# Tuning a minibinder against a POP5-like protein

The surface covered by this binder is mostly helical: a stretch of leucines and isoleucines, bordered by charged side chains and flanked by nearby strands and loops. It belongs to the ribonuclease P/MRP protein subunit POP5-like from Centruroides. The 68-residue binder lays two helices against it and ends in an acidic tail. All structures and binding effects here are computed, and none is measured.

Target sequence: MVRIKNRYFVTEISTLDKISETTCLPINGRNIFEAVKEVLQRFHGDYGLGSCIYGMTIKMFNPLTRLFILRVHRECHPFVASTLPFVNKINGLKVKLTVLHFAGTIRSCLKFVIVYDIKKLDELIKLCNDQHLTEEAKVIMKECQKQLTGDEDLQEET

Starting binder: QKEKYEKFIKALIKIIKKLLKLFKKPKDKEDKKIIKLIAMLITSIMNNLKRLIDRAADDDDDDDASSQ

Predicted starting complex, target first:
Amino acid sequence: MVRIKNRYFVTEISTLDKISETTCLPINGRNIFEAVKEVLQRFHGDYGLGSCIYGMTIKMFNPLTRLFILRVHRECHPFVASTLPFVNKINGLKVKLTVLHFAGTIRSCLKFVIVYDIKKLDELIKLCNDQHLTEEAKVIMKECQKQLTGDEDLQEET
Amino acid sequence: QKEKYEKFIKALIKIIKKLLKLFKKPKDKEDKKIIKLIAMLITSIMNNLKRLIDRAADDDDDDDASSQ
């Protein structure tokens, strides 16, 4: 018999408030969990909540990049997938959730997050207005991305 | 595989060291804030890389177990 199978949502939190993109969100993983739980119960009742709650876990949250990874049991993932777009408030903060990646393993999610974070890093380095550093960082970041994604596609190679 | 990811971590540490040297005397508050954000982001990437290395086949499933 196969062990309990999980599904993972990599989800981005966008704010509608005046919180700068360069500011860490003033929330934590518990705040996110409770917000999802509330909407899950509202949309799918006690049955939907009861089906999902025991397998539902925030595996990662970065308040700077505003990504979190939500794990659920495979069988209940449709309840959660339909719930996430309707979460509009976390701990009093007005938000919009966007699922960026959905996977069956945490490994796939971590690869996605690393690629996303490297893109964010490139953007921040450009803001430093240091031509030399920016170019060196880009080269290293591109090599990191290729190794993590297994993407040797384009102009491989040898 | 672990050695490949370890090289990644070493490359990121080199970037952090260069950034710290470059910004040890930030000109204003905004530069200091950006440097802090960059350091936090690199730390996040390193932490996620470590999790990826430590869990090479450990997290349970994908759809393959049921569809194959």

Each variant makes one or more swaps in the binder and is compared with the parent sequence, the best design up to that point.

## Variant 1

Predicted affinity for the target after p.Ile42Val is essentially unchanged. In the binder's second helix, Ile42 rests against target Leu121, and valine keeps that contact despite being a carbon smaller. The extra carbon seems dispensable, and the parent sequence stays.

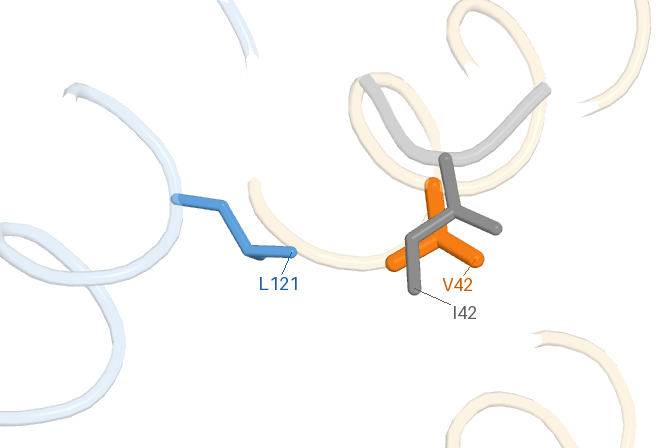
The p.Ile42Val swap beside target Leu121, with the old side chain gray, the new one orange and target residues blue. Each close-up shows one of several predicted models, with close polar atoms joined by dashes; the text goes by what most predictions agree on, which may be fewer bonds.

## Variant 2

Together, p.Leu19Lys, p.Leu37Phe and p.Ala56Val are expected to weaken the complex. In the first helix, Lys19 trades hydrophobic contact with target Leu133 for packing on Ile125 and a salt bridge to Asp122. Phe37 adds target Leu124, while Val56 makes no lasting contact. The binder shifts and its Ile38 loses target Ile125, so the new contacts may come at the expense of overall fit.

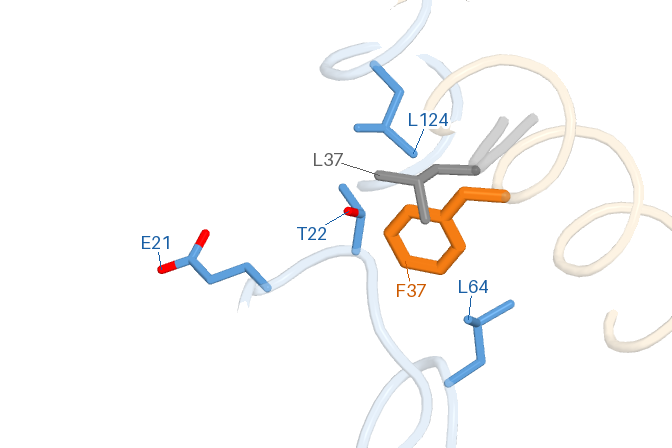
The p.Leu37Phe swap near target Thr22, Leu64 and Leu124, with the old binder overlaid on the new pose.

## Variant 3

Bearing p.Leu22Phe, p.Ile42Met and p.Asp62His, the binder has much the same predicted binding strength. Phe22 gives up leucine's contacts with target Asp130 and Leu133, Met42 still meets Leu121, and His62 in the tail hydrogen-bonds to target Arg3. Loss and gain may cancel, or neither may matter much. The parent sequence is retained.

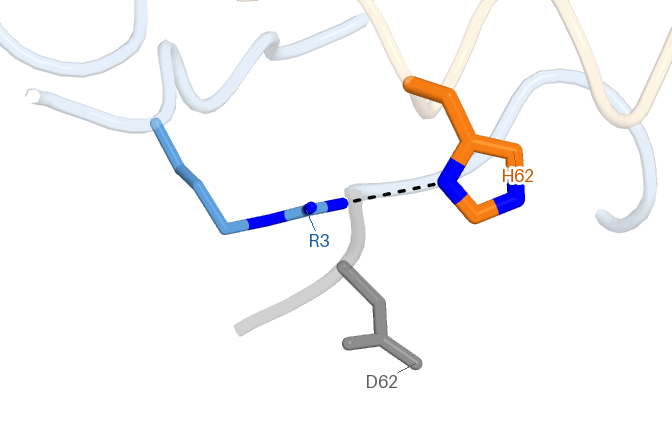
The p.Asp62His swap near target Arg3, with the old binder overlaid on the new pose.

## Variant 4

With p.Ile38Thr, p.Ile45Leu and p.Leu52Met included, the binder should track the parent sequence closely in modelled binding. Along the second helix, Thr38 keeps target Ile125 but loses Leu121 and Leu124. Leu45 exchanges target Asp117 for Ile114, and Met52 exchanges Lys111 for Ile114. The pose shifts, apparently accommodating these mostly hydrophobic replacements, but none is adopted.

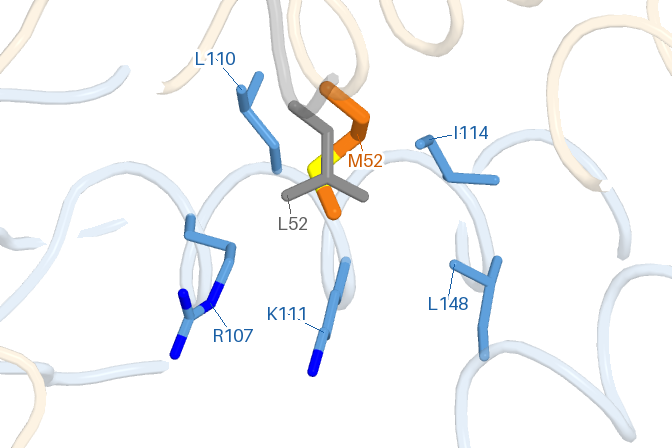
The p.Leu52Met swap among target Arg107, Leu110, Lys111 and Ile114.

## Variant 5

The binder bearing p.Ile38Ser, p.Ile45His and p.Ala56Gln is predicted to stick far worse than the parent sequence. No reliable placement emerges, so only the old contacts can be read. Ile38 covers target Leu121, Leu124 and Ile125, Ile45 covers Asp117 and Ile118, and Ala56 only grazes Arg107. Making both isoleucines polar plausibly undermines the hydrophobic core of the interface.

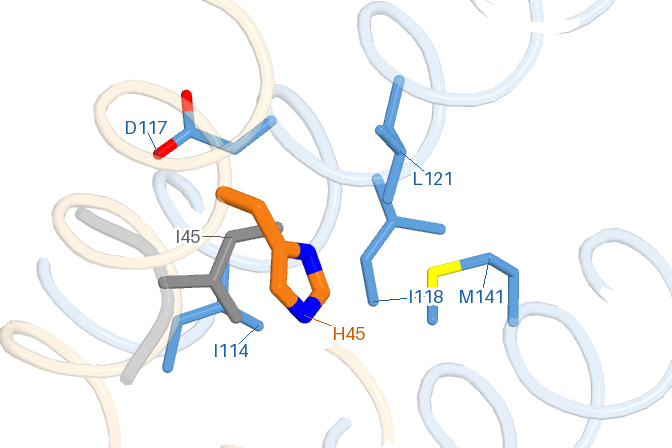
The p.Ile45His swap near target Ile114, Asp117, Ile118 and Leu121, with the variant overlaid on the earlier pose.

## Variant 6

Computed affinity after p.Phe8Ile improves. In the first helix, Phe8 lies against target Glu143, Cys144 and Gln147, whereas isoleucine keeps Cys144 and reaches Leu148. Elsewhere, binder Lys4 gains target Gln147, and the backbone of binder Leu52 hydrogen-bonds to Arg107. A compact aliphatic side chain may seat the helix better than a ring. This variant becomes the parent sequence.

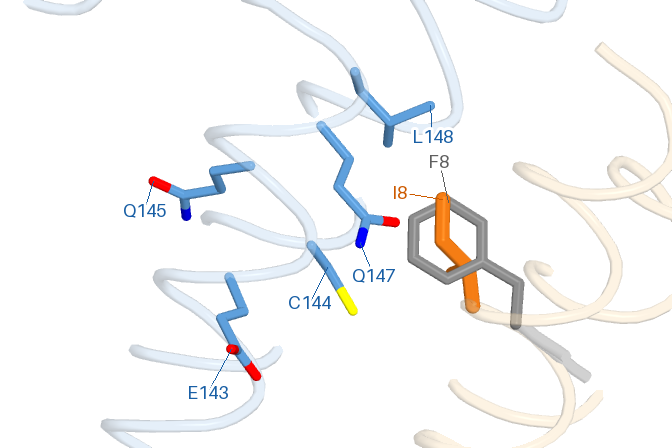
The p.Phe8Ile swap beside target Glu143, Cys144, Gln147 and Leu148.

## Variant 7

The swaps p.Lys33Ile, p.Leu41Ile and p.Arg51Tyr are expected to leave the complex about as stable as before. Ile33 loses a faint touch on target Thr22. Ile41 keeps target Asp117, Lys120 and Leu121 and adds Leu124, while Tyr51 lies on Leu110 as arginine does. The second helix's packing is largely preserved, which fits the outcome, and the parent sequence stands.

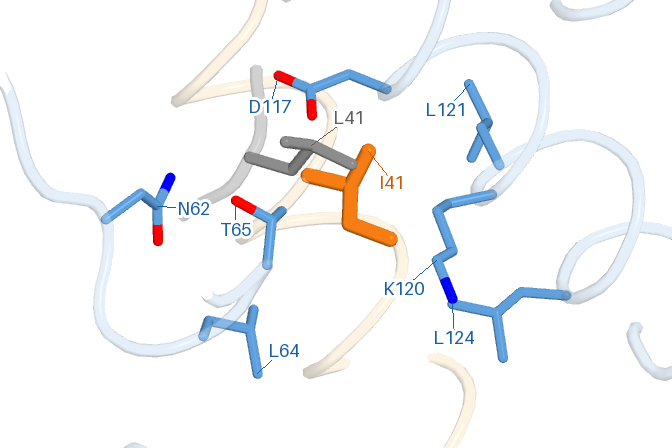
The p.Leu41Ile swap among target Asp117, Lys120, Leu121 and Leu124.

## Variant 8

Bearing p.Gln1Ser, p.Asp58Gly and p.Ser67Val, the binder is predicted to bind more strongly. Ser1 and Gly58 drop marginal contacts with target Arg107 and Ile106, respectively, while Val67 gives the tail a hydrophobic contact with Ala103. The first helix also adjusts: its Tyr5 gains target Gln147 and its Lys14 gains Glu136. No single swap can be credited, and all three enter the parent sequence.

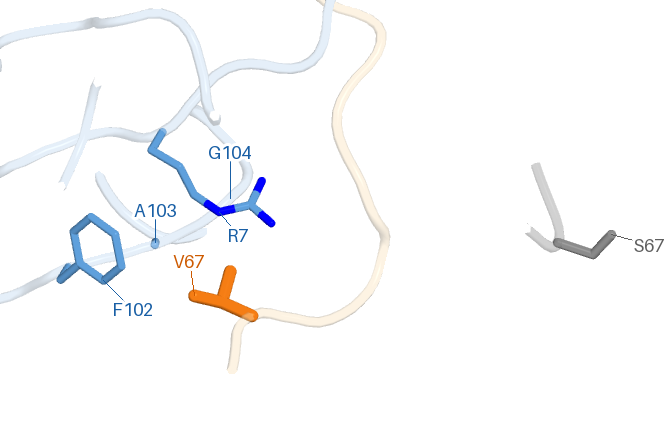
The p.Ser67Val swap near target Phe102, Ala103 and Gly104, with the old binder overlaid on the new pose.

## Variant 9

As long as p.Lys14His is included, the binder is expected to underperform the parent sequence. Lys14 in the first helix lies along target Glu136, and histidine replaces that packing with a hydrogen bond. Binder Lys7 also loses target Glu143, although other contacts appear. A long, positive side chain probably suits this acidic edge better than a shorter, mostly neutral ring.

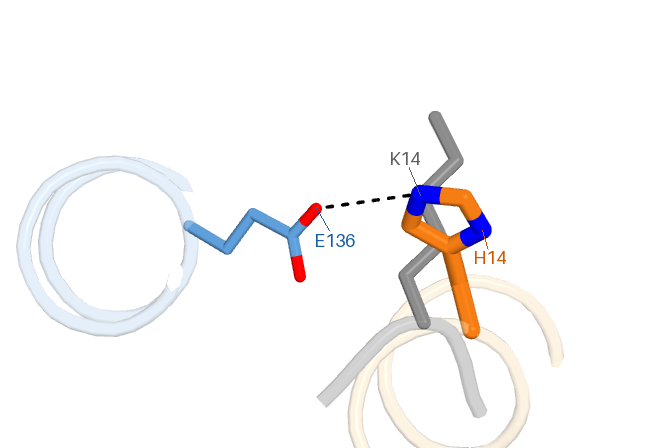
The p.Lys14His swap beside target Glu136.

## Variant 10

The binder bearing p.Ile34Phe, p.Leu37Tyr and p.Asp64Phe sticks less well than the parent sequence in the prediction. Phe34 extends from target Leu127 to Leu124 and Cys128, and Tyr37 adds Leu64 and Leu124. In the tail, however, Phe64 forfeits aspartate's salt bridges to target Arg7 and Arg74. That loss, or poor accommodation of the rings, may outweigh the extra packing.

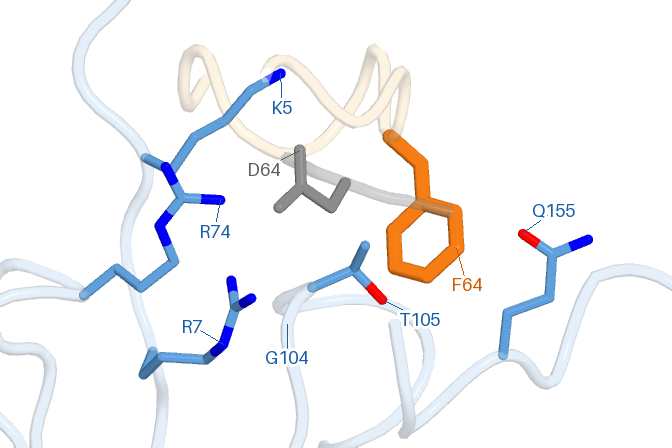
The p.Asp64Phe swap near target Lys5, Arg7 and Arg74.

## Variant 11

Predicted affinity after p.Lys18Arg, p.Leu37Asn and p.Leu52Phe rises. Arg18 keeps target His132 and Leu133 and adds a salt bridge to Asp130. Asn37 hydrogen-bonds to the backbone of target Thr22, a loop residue that leucine only leans on, and also meets Leu64. Phe52 retains target Arg107, Lys111 and Ile114 while reaching Leu110 and Leu148. Each swap looks well matched to its surroundings, though their shares are unknown. All three join the parent sequence.

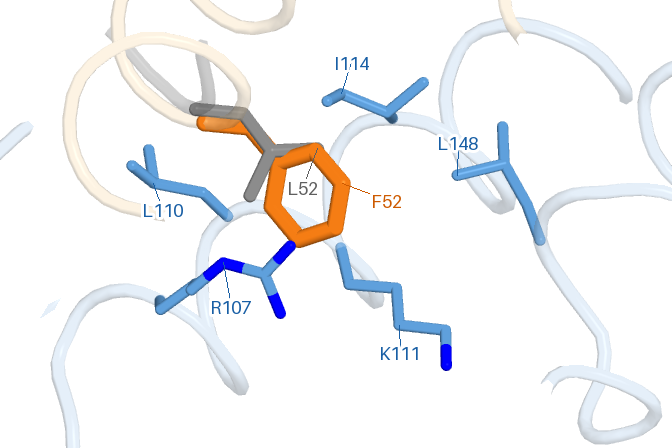
The p.Leu52Phe swap among target Arg107, Leu110, Lys111, Ile114 and Leu148.

## Variant 12

Combining p.Ala11Val, p.Leu22Tyr and p.Asp64Ser is expected to weaken the complex greatly. Val11 keeps target Ile140 but trades Val139 for Cys144. Tyr22 retains target Asp130 and Leu133, and Ser64 loses only a glancing contact with Lys59. Binder Arg18 moves its salt bridge from target Asp130 to Glu136. Extra bulk may disturb the first helix, but the contacts do not explain so large a drop.

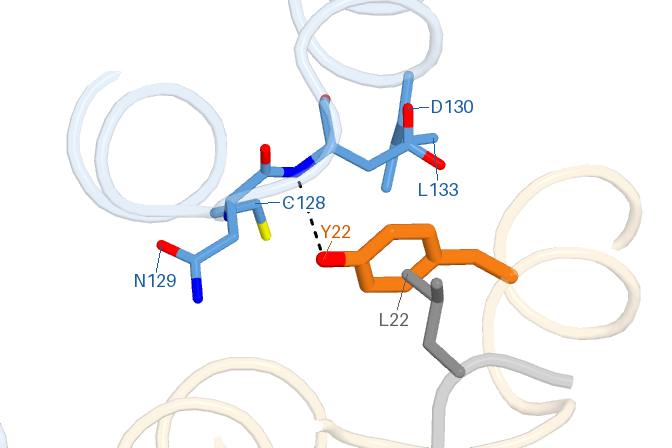
The p.Leu22Tyr swap near target Asp130 and Leu133.

## Variant 13

Bearing p.Asp31Arg, p.Asn48Ile and p.Ala65Phe, the binder is modelled to bind less strongly. Arg31 gains a hydrogen bond to the backbone of target Cys128 as binder Lys27 loses its own. Ile48 adds target Val113 to Leu110 and Ile114, and Phe65 finds no partner. The pose moves, separating binder Ile45 from target Leu121 and breaking binder Lys7's salt bridge to Glu143, which may cost more than is gained.

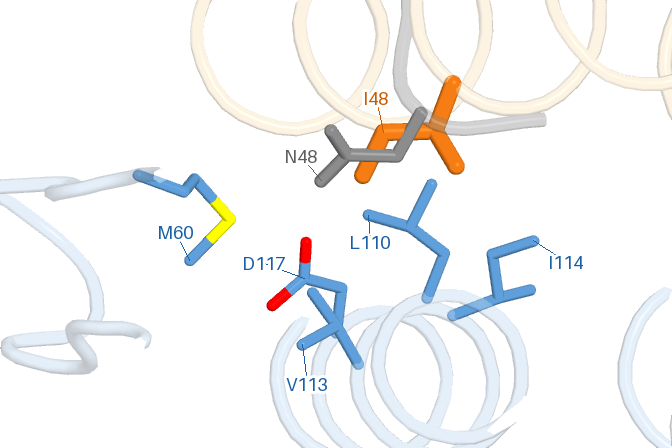
The p.Asn48Ile swap beside target Leu110, Val113 and Ile114.

## Variant 14

With p.Ile15Gln, p.Ile45Lys and p.Asp60Gln included, the binder is predicted to fall far behind the parent sequence, and its position becomes uncertain. In the parent, Ile15 rests on target Leu133 and Glu136, Ile45 on Asp117, Ile118 and Leu121, and Asp60 merely brushes Thr105. Burying polar or charged groups is costly, so the isoleucine swaps are the likely causes, echoing variant 5.

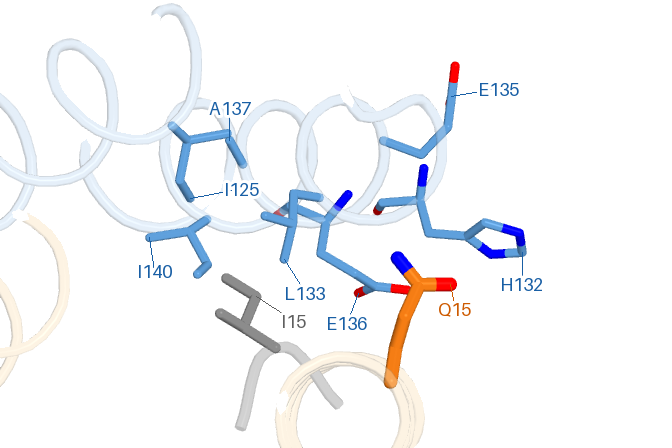
The p.Ile15Gln swap near target Leu133, Glu136 and Ile140, with the variant overlaid on the earlier pose.

## Variant 15

The binder bearing p.Ala56Asp, p.Asp63Val and p.Val67Met should stick about as well as the parent sequence, by prediction. Asp56, late in the second helix, forms a salt bridge with target Arg107, perhaps too exposed to water to add much. Val63 and Met67 make no stable contact, and by now neither does the parent's Val67. Nothing is carried forward.

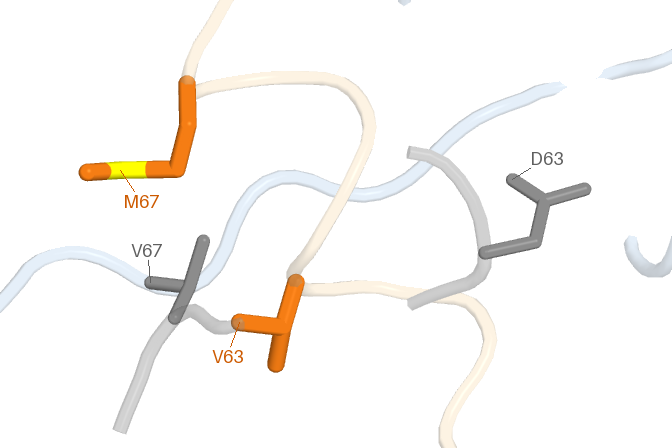
The p.Val67Met and p.Asp63Val swaps, with the old binder overlaid on the new pose and no target residue close enough to draw.

## Variant 16

Computed affinity after p.Lys7Trp, p.Ala11Thr and p.Asp59Leu drops sharply. Trp7 packs against target Glu143 and Gln147 but cannot keep lysine's salt bridge to Glu143. Thr11 loses target Val139, and position 59 stays out of contact. As in variant 12, a branched residue at 11 accompanies a large loss, suggesting little room there, although neither variant isolates it.

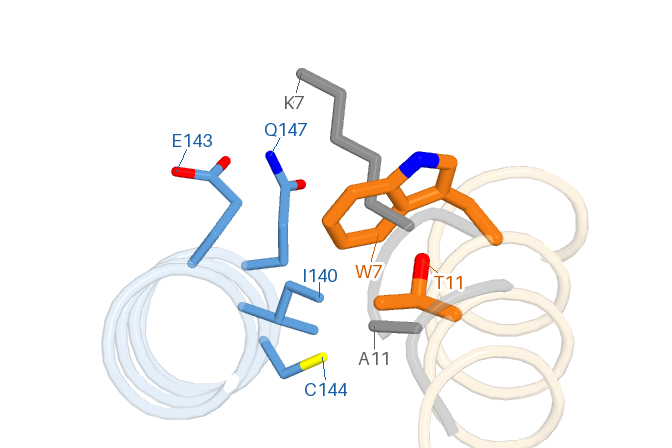
The p.Lys7Trp and p.Ala11Thr swaps near target Ile140, Glu143 and Gln147, with the old binder overlaid on the new pose.

## Variant 17

The p.Ser66Phe swap is expected to leave binding essentially unchanged. Neither side chain at this tail position holds on to the target, and a hydrophobic ring presumably offers little without a surface to cover. The parent sequence remains.

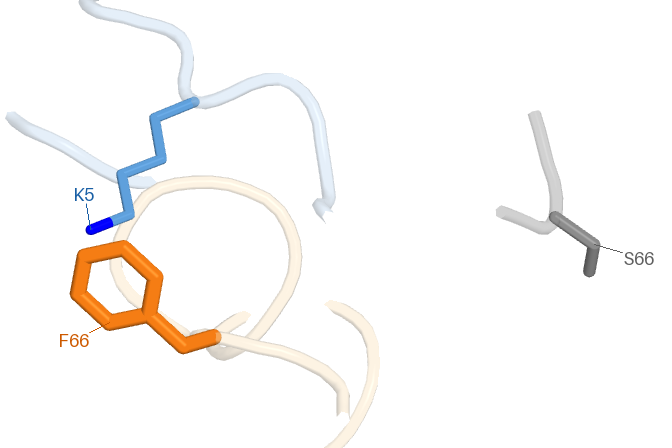
The p.Ser66Phe swap near target Lys5, with the old binder overlaid on the new pose.

## Variant 18

Bearing p.Ile15Leu, p.Phe52Leu and p.Asp63Val, the binder is predicted to bind more weakly. Leu15 keeps target Leu133 and exchanges Glu136 for Ile125 and Ile140, while Val63 only skims Arg3. Leu52 no longer reaches target Leu148, and binder Lys7 loses its salt bridge to Glu143. The result agrees with a benefit from Phe52, though position 15 may also contribute.

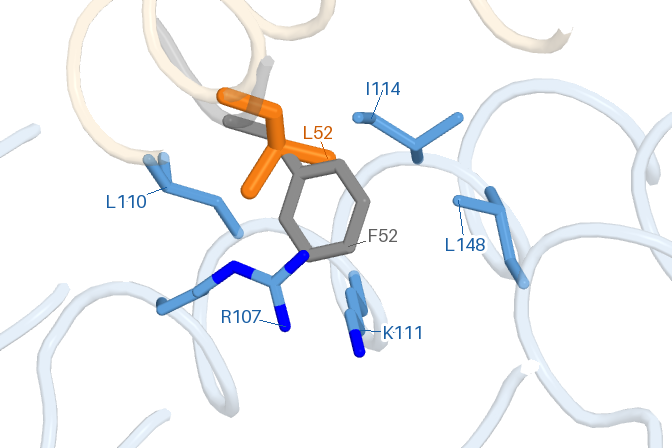
The p.Phe52Leu swap among target Arg107, Leu110, Lys111, Ile114 and Leu148.

## Variant 19

As long as p.Lys14His, p.Lys27Trp and p.Ile42Leu are included, modelled binding trails that of the parent sequence. His14 loses target Glu136. In the loop between the helices, Trp27 abandons lysine's hydrogen bond to the target's Cys128 backbone and lies on Leu133 and Thr134. Leu42 keeps target Leu121 and adds Cys144, and the binder repositions. His14 is unfavorable alone in variant 9, so it may account for part of this loss.

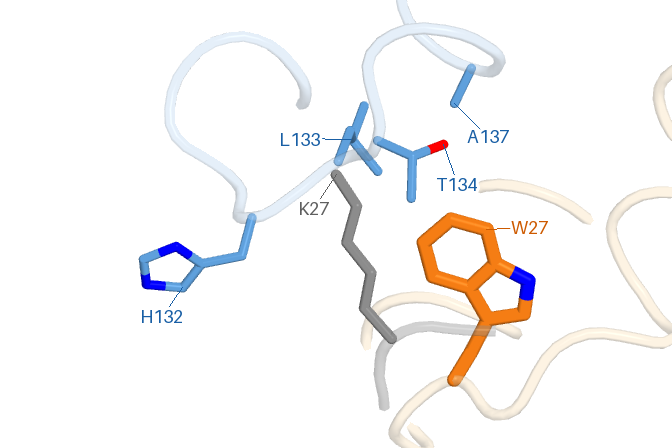
The p.Lys27Trp swap near target Leu133 and Thr134, with the old binder overlaid on the new pose.

## What this target wants from a binder

The best design is variant 11, carrying p.Gln1Ser, p.Phe8Ile, p.Lys18Arg, p.Leu37Asn, p.Leu52Phe, p.Asp58Gly and p.Ser67Val. Its predicted binding is far better than the starting binder's, and its interface is modelled with confidence.

Final binder: SKEKYEKIIKALIKIIKRLLKLFKKPKDKEDKKIIKNIAMLITSIMNNLKRFIDRAAGDDDDDDASVQ

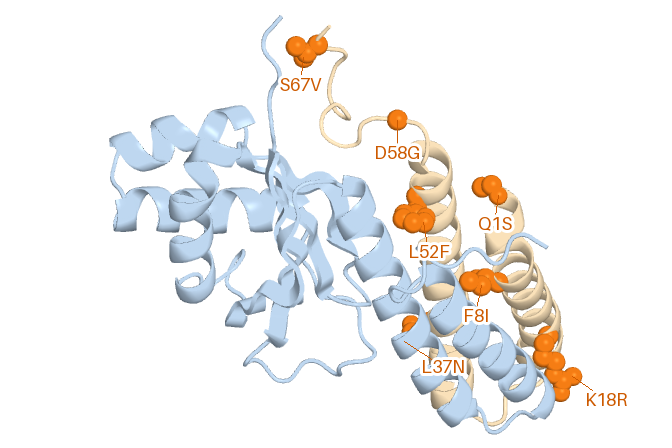
The final complex, with the target pale blue, the binder pale orange and side chains that differ from the start as orange spheres.

The predictions favor a hydrophobic second helix, with binder Ile38, Leu41, Ile42 and Ile45 around target Leu121, and Phe52 spanning target Leu110, Ile114 and Leu148. Conservative swaps at 41, 42 and 45 can be tolerated. Where this helix meets the target's Thr22 loop, the favored design has a hydrogen-bonding asparagine at 37.

On the first helix, the predictions favor isoleucine over phenylalanine at 8, a small alanine at 11, and aliphatic residues at 15 and 19 against target Leu133. Long, positive side chains line the acidic edge: binder Lys7, Lys14 and Arg18 face target Glu143, Glu136 and Asp130, respectively.

They argue against histidine at 14 and, with less certainty because the swaps come in groups, against polar or charged residues at 15 and 45, branching at 11, and aromatic rings at 37. Aromatic additions to the tail show no predicted benefit, and new contacts seem to help little when they displace established ones.